# Editing a minibinder against a bacterial YqcC-like protein

Our starting design is a 65-residue minibinder that lays two helices against a bacterial YqcC-like domain-containing protein. Every structure and binding effect described here is computed, not measured.

Target: MSIEKQILYKLQLIEATMKTVGTWKDYPPKPEAFESSEPFCINTMSADEWLQWVLIPRMRALIEKKASLPTAFSIAPYFEEVYKEEIERLLPLLEHLRALDSLFTQDA

Starting binder: SEFEEEIRELEEAFEEQGERFIERARKRVKEEGLSEEKLEYYEGAYEAFAASAIELFEAVYEAEQ

The predicted pose of the binder on its target:
Amino acid sequence: MSIEKQILYKLQLIEATMKTVGTWKDYPPKPEAFESSEPFCINTMSADEWLQWVLIPRMRALIEKKASLPTAFSIAPYFEEVYKEEIERLLPLLEHLRALDSLFTQDA
Amino acid sequence: SEFEEEIRELEEAFEEQGERFIERARKRVKEEGLSEEKLEYYEGAYEAFAASAIELFEAVYEAEQ
Repeated sequence: MSIEKQILYKLQLIEATMKTVGTWKDYPPKPEAFESSEPFCINTMSADEWLQWVLIPRMRALIEKKASLPTAFSIAPYFEEVYKEEIERLLPLLEHLRALDSLFTQDA
Repeated sequence: SEFEEEIRELEEAFEEQGERFIERARKRVKEEGLSEEKLEYYEGAYEAFAASAIELFEAVYEAEQ
């Protein structure tokens, strides 16, 4: 299985798990969050919103266009802290984020 | 250029968010009696997240050119 297909599969698992644990929203962030001049709207979105509305769609688009992908990628340790207070509920999601990170780590 | 300005804005936004994240992590480390090594771990975690998001932005920008 190609690395691109593996990434798409992990993104699918992340989306499904976010829906199961309740971090996926059926509504977008407020329009003000998208009207910022800041790229990726990092100061106006929560971490979960960034996963749902930035990471997943942007990564899918890169693969659909056969564009170059990031060569180093590590977000799971950040989400480990973000999810710490609810880790019993959110551990499955964190594990998928760790698995996604591992697909970009080819240093060995 | 417009791209370089967007990268600077993104870096500034991450710096601002990072200050809040690190402060929360420092409070947790203190409250839970964790080591300074754990604080360094969280600091590194944020830096890796910011770098990853910037690389994603760069890749998207190049794909749209």

Binder helix 1 runs past target P39, I42 and N43 toward the acidic E81 and E85. Helix 2 sets F49 among target W50, I75, Y78 and F79, and L56 against target F40, L55, R58 and M59. Each round edits the best binder so far, the parent sequence.

## Round 1: L10I/F49R

Q: Binder L10 rests on target P39, and F49 fills the pocket beside target W50. Does L10I/F49R affect binding?

A: It seems to: predicted binding weakens sharply, so the parent sequence stays. No reliable pose emerges. Burying a charge among aromatic rings is the likely problem, though neither edit is tested alone.

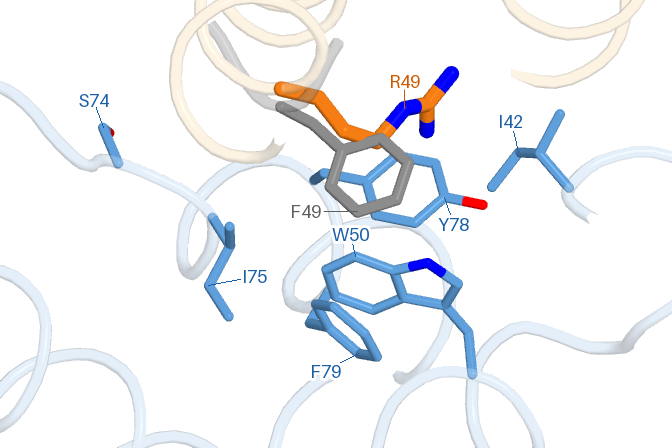
F49R overlaid on the parent's pose near target W50, I75, Y78 and F79, with the old side chain gray, the new orange and target residues blue. These views use one predicted model apiece and draw its polar contacts as dashes; a bond that most other predictions lack is treated as absent in the text.

## Round 2: F21W/R28K

Q: Binder F21 touches target Y78 and E81, while R28 pairs with target E81 and E85. Is F21W/R28K a poorer binder?

A: Yes, it is predicted to be poorer, and is dropped. W21 keeps the same neighbors, but K28 loses the salt bridge to target E85, perhaps because lysine cannot span both acids.

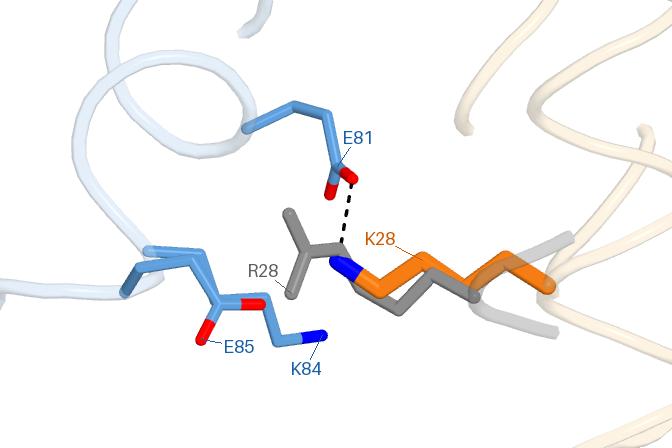
R28K beside target E81, K84 and E85.

## Round 3: A13N/S52M

Q: Binder A13 grazes target E38 and N43; S52 touches target F73 and hydrogen-bonds to the S74 backbone. What happens with A13N/S52M?

A: Predicted binding falls steeply, and neither edit stays. N13 finds no steady partner. M52 reaches target W50 and I75 but gives up the hydrogen bond, suggesting this site prefers something small and polar.

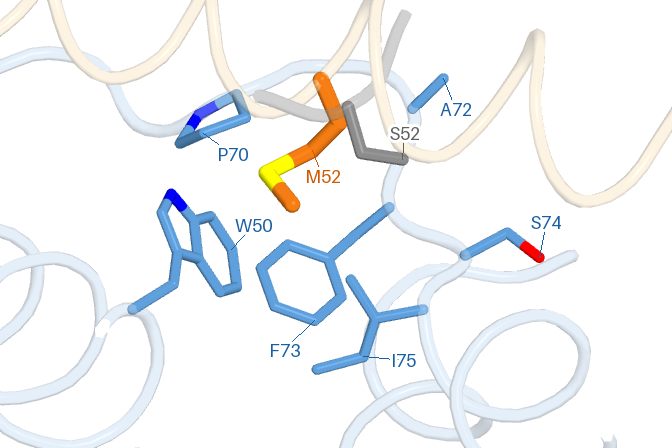
S52M among target W50, F73, S74 and I75.

## Round 4: E9R/L56F/A59H

Q: Binder E9 skims target S37 and E38, L56 occupies the patch around target M59, and A59 touches target L62. Would you anticipate weaker binding from E9R/L56F/A59H?

A: No, better binding is predicted, and this becomes the parent sequence. R9 settles against target S37 and E38, F56 additionally reaches target L62 and P70, and H59 lies along the target's S68–P70 loop, hydrogen-bonding to S68. Fuller packing and a polar anchor plausibly share the credit.

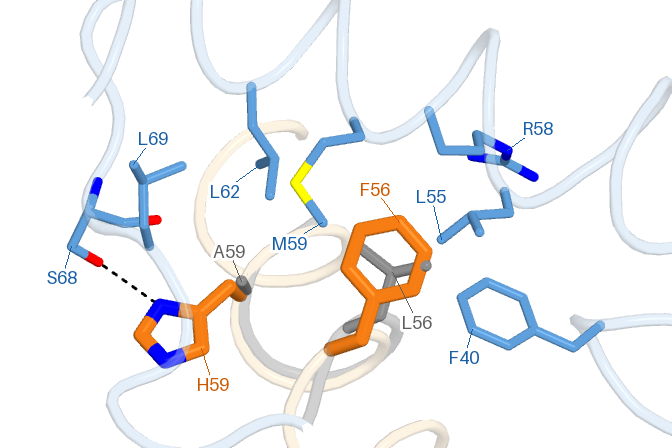
L56F/A59H against target F40, M59, L62 and S68.

## Round 5: Q17H/F57W

Q: Binder Q17 hydrogen-bonds to the backbone of target I42, and F57 covers target P39 and F40. How would Q17H/F57W change engagement?

A: Modelled engagement is about the same, so the parent sequence stands. H17 exchanges that bond for one to target Y78, possibly an even trade, while W57 covers the same pair.

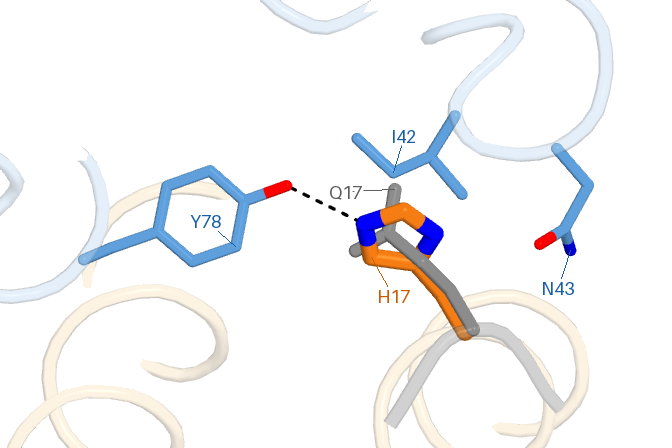
Q17H near target I42, N43 and Y78.

## Round 6: L10Q/R28V

Q: Binder L10 brushes the target's P39 loop, and R28 bridges to target E81 and E85. Does L10Q/R28V matter for binding?

A: Apparently so: computed binding is far weaker, and both edits go. Q10 leans on target E38, while V28 retains only target K84. Losing both salt bridges probably hurts, as may a polar group beside a greasy loop.

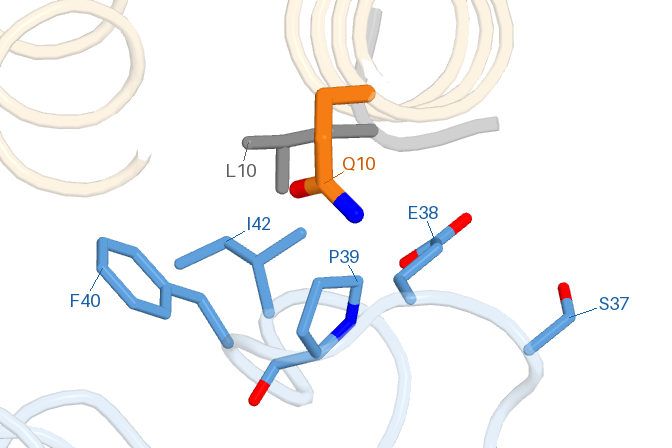
L10Q beside target E38, P39, F40 and I42.

## Round 7: F14M/A45R

Q: Binder F14 contacts target I42, and A45 sits on target P77. Is F14M/A45R poorer than the parent sequence?

A: Yes, it is a poorer binder in the prediction, and is set aside. M14 still meets target I42. R45 gains salt bridges to target E80 and E81, but binder R28 and K38 each lose one, so the basic residues may be competing.

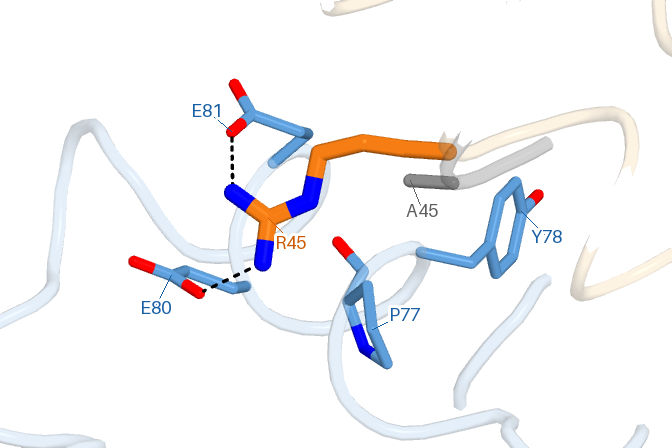
A45R near target P77, E80 and E81.

## Round 8: Q17I/R24N

Q: Binder Q17 bonds to the target's I42 backbone, and R24 pairs with target E81. Suppose we introduce Q17I/R24N: what happens?

A: Predicted binding decreases greatly, leaving the parent sequence in place. I17 touches target I42 and N43, but its side chain cannot hydrogen-bond, and N24 loses steady contact. Either missing polar link could contribute.

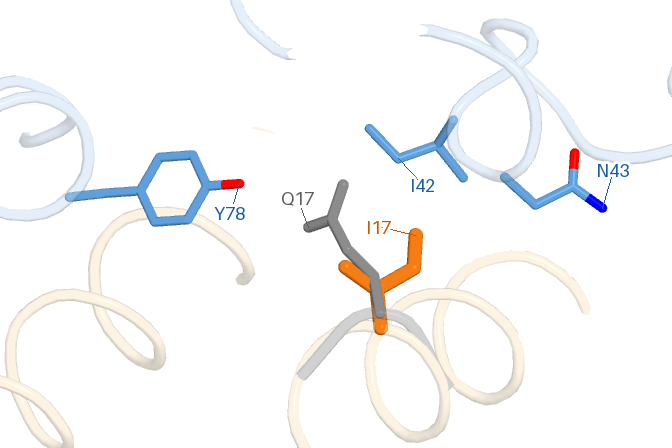
Q17I beside target I42, N43 and Y78.

## Round 9: E6D/Q17M/R20D

Q: Binder E6 touches target P39, Q17 bonds to target I42, and R20 currently lacks a steady partner. Should we expect E6D/Q17M/R20D to bind less well?

A: Yes, weaker binding is expected, and nothing carries forward. Contacts at binder positions 6 and 20 are unchanged, while M17 packs without the hydrogen bond. That loss, or extra negative charge near an acidic surface, may be responsible.

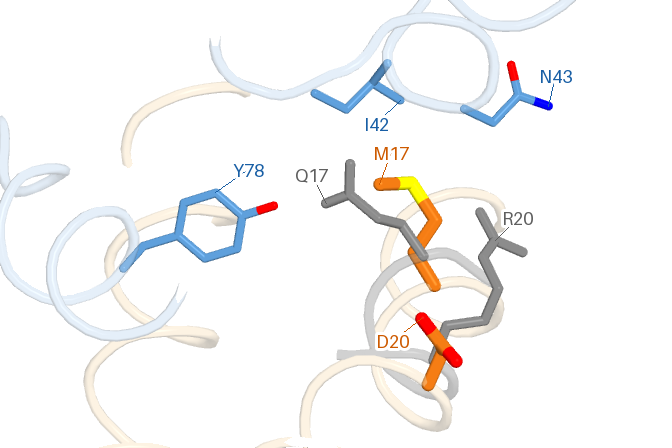
Q17M/R20D with target I42, N43 and Y78.

## Round 10: Q17N/A48D/E55A

Q: Binder Q17 bonds to target I42, A48 grazes target S74, and E55 touches target P70 and hydrogen-bonds to T71. How would Q17N/A48D/E55A alter engagement?

A: Predicted engagement hardly moves, and the parent sequence remains. N17 still touches target I42, D48 stays peripheral, and A55 lets go. New hydrogen bonds from binder A13 and E16 to target N43 may offset those lost.

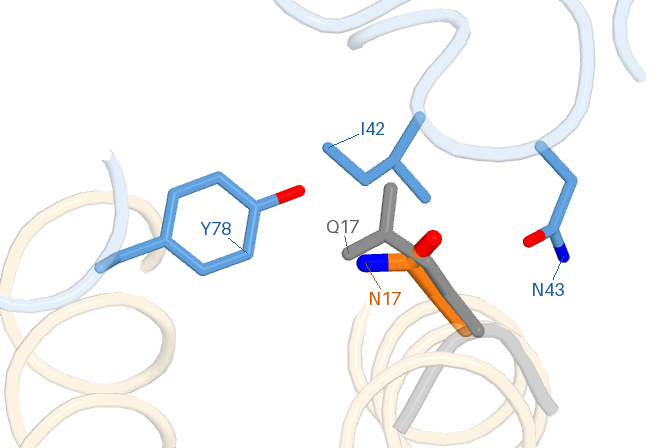
Q17N near target I42, N43 and Y78.

## Round 11: E6L/Q17N

Q: Binder E6 lies against target P39, and Q17 still bonds to target I42. Tell me whether E6L/Q17N affects binding.

A: It seems to: predicted binding improves, giving a new parent sequence. L6 only skims target P39 and N17 loses the backbone bond, but binder L10 now packs against target P39 and F40, and the A13 backbone bonds to target N43. The shorter amide may let helix 1 sit closer, though its effect is not isolated.

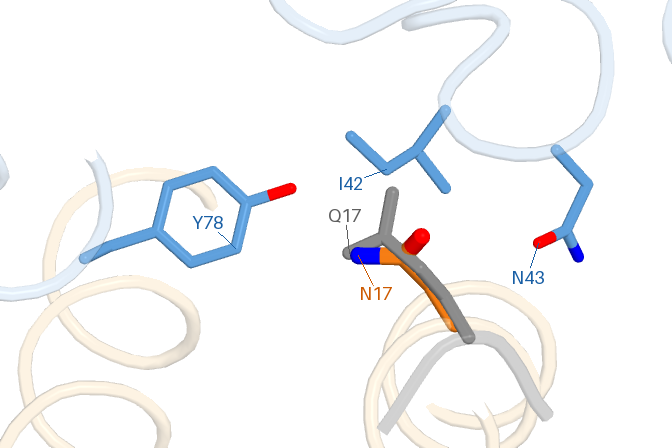
Q17N alongside target I42, N43 and Y78.

## Round 12: R9L/R28H/F49N

Q: Binder R9 touches target E38, R28 pairs with target E81 and E85, and F49 occupies the aromatic pocket. Is R9L/R28H/F49N a poorer binder?

A: Yes, far poorer by prediction, and it is discarded. With no dependable pose, we can only infer that asparagine underfills the pocket and that removing the arginines may add to the cost.

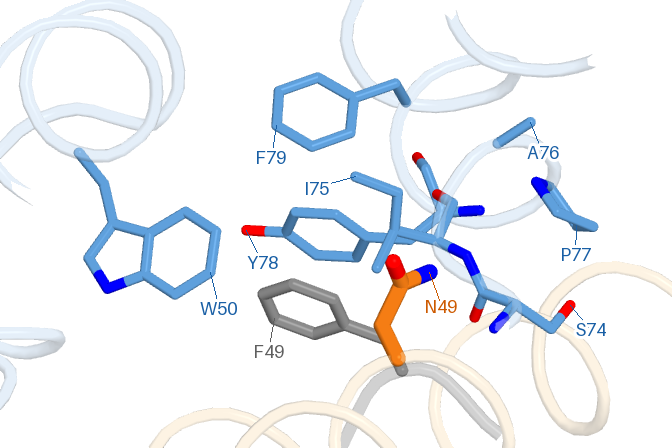
F49N overlaid on the parent's pose among target W50, I75, Y78 and F79.

## Round 13: Y42F/F57W/H59M

Q: Binder Y42 touches target E81, F57 covers target P39 and F40, and H59 hydrogen-bonds to target S68. What follows from Y42F/F57W/H59M?

A: Computed binding drops markedly, so we keep the parent sequence. All three positions retain their neighbors, but binder M59 loses the hydrogen bonds to target S68. Since F57W was tolerated in round 5, suspicion falls on H59M, without clearing Y42F.

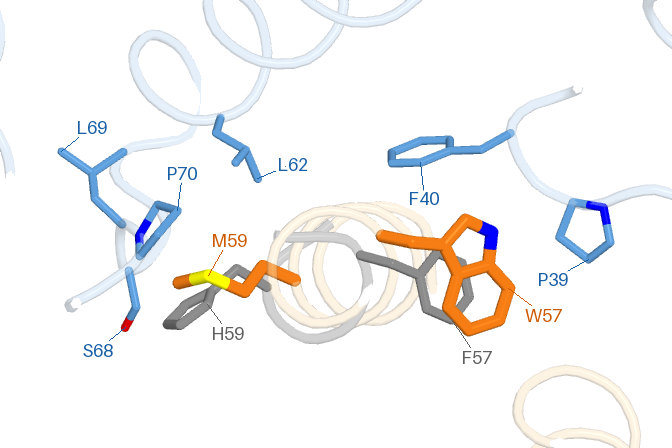
H59M/F57W with target P39, F40, L62 and S68.

## Round 14: F14L/A25M

Q: Binder F14 meets target I42, and A25 meets target E81. Would you anticipate weaker binding from F14L/A25M?

A: No, stronger binding is predicted, and both edits join the parent sequence. L14 keeps target I42, while M25 scarcely reaches target E81. Binder A13 now touches target I42, and N17 hydrogen-bonds to target Y78, perhaps because the smaller leucine lets the helix settle.

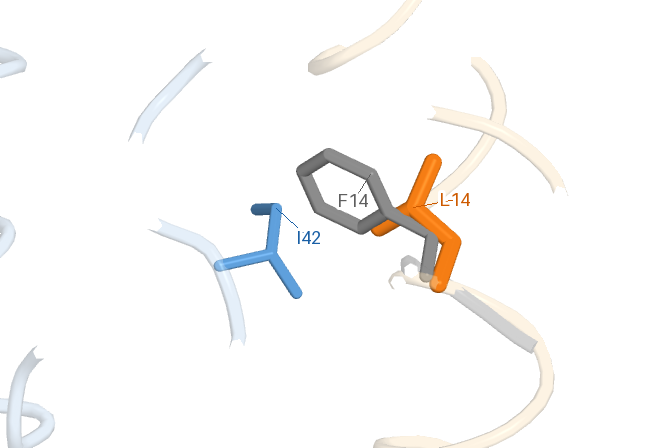
F14L against target I42.

## Round 15: R9I/F49H

Q: Binder R9 just brushes target S37, and F49 nestles among target W50, I75, Y78 and F79. How would R9I/F49H change engagement?

A: It greatly weakens predicted engagement, and is rejected. No trustworthy pose remains to inspect. Histidine is aromatic, but probably too small and polar for this pocket.

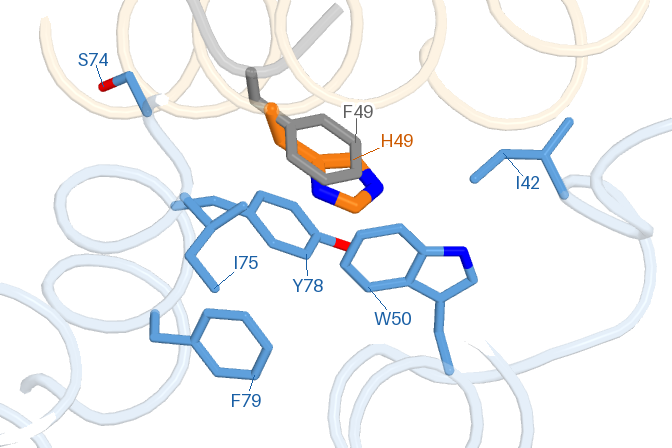
F49H overlaid on the parent's pose near target W50, I75, Y78 and F79.

## Round 16: I7L/F57W

Q: Binder I7 makes no lasting target contact, and F57 rests on target P39 and F40. Does I7L/F57W affect binding?

A: It doesn't appear to in the prediction, so the parent sequence holds. Contacts are unchanged, suggesting the loop accommodates a larger ring without rewarding it.

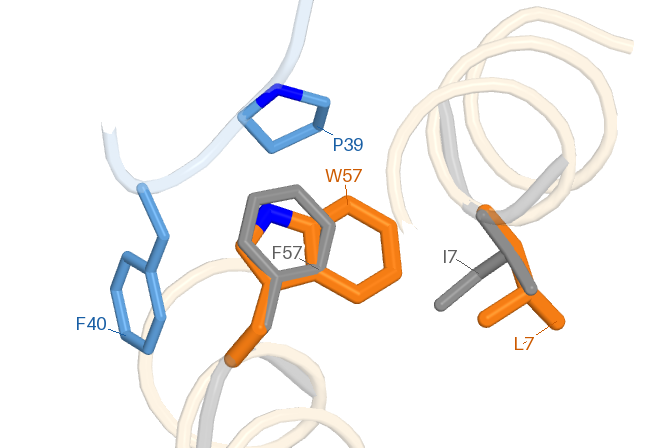
F57W/I7L with target P39 and F40.

## Round 17: M25N/Y46F

Q: Binder M25 grazes target E81, and Y46 leans on target Y78. Is M25N/Y46F a poorer binder?

A: Yes, it is modelled as poorer, and is not kept. F46 retains its partner and N25 hydrogen-bonds to target E81. However, binder N17 and R28 lose their hydrogen bonds to target Y78 and the E81 backbone, which may outweigh the gain.

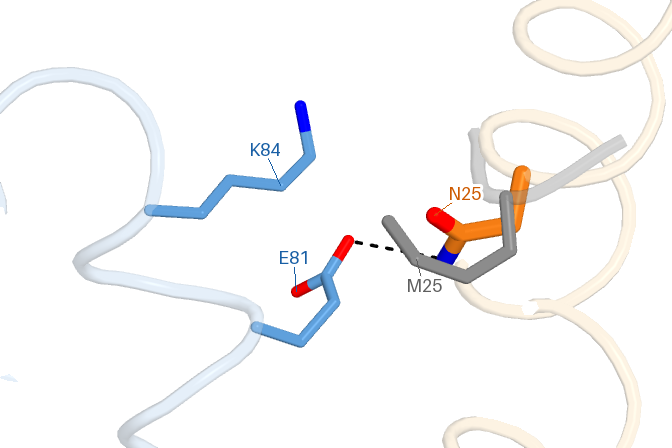
M25N beside target E81 and K84.

## What this target wants

The best design comes from round 14. It carries E6L/E9R/F14L/Q17N/A25M/L56F/A59H and is predicted to bind far better than the start.

Final binder: SEFEELIRRLEEALEENGERFIERMRKRVKEEGLSEEKLEYYEGAYEAFAASAIEFFEHVYEAEQ

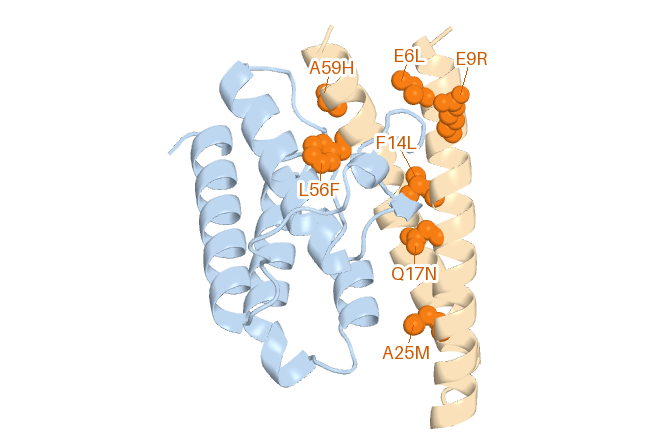
The final complex, with the target pale blue, the binder pale orange and side chains that differ from the start as orange spheres.

Because edits always come in groups, individual preferences are inferences. On binder helix 2, the predictions favor phenylalanine at 49 in the target's W50 pocket, another at 56 beside target M59, and an aromatic ring at 57. Around that core, they favor serine at 52 and histidine at 59, hydrogen-bonding to target S74 and S68.

On helix 1, they favor leucines at 10 and 14 against target P39 and I42, a short amide at 17, and arginines at 24 and 28 facing target E81 and E85.

They argue against polar or charged residues at binder position 49, purely hydrophobic ones at 17, replacing R28, and adding polar contacts at the expense of existing ones.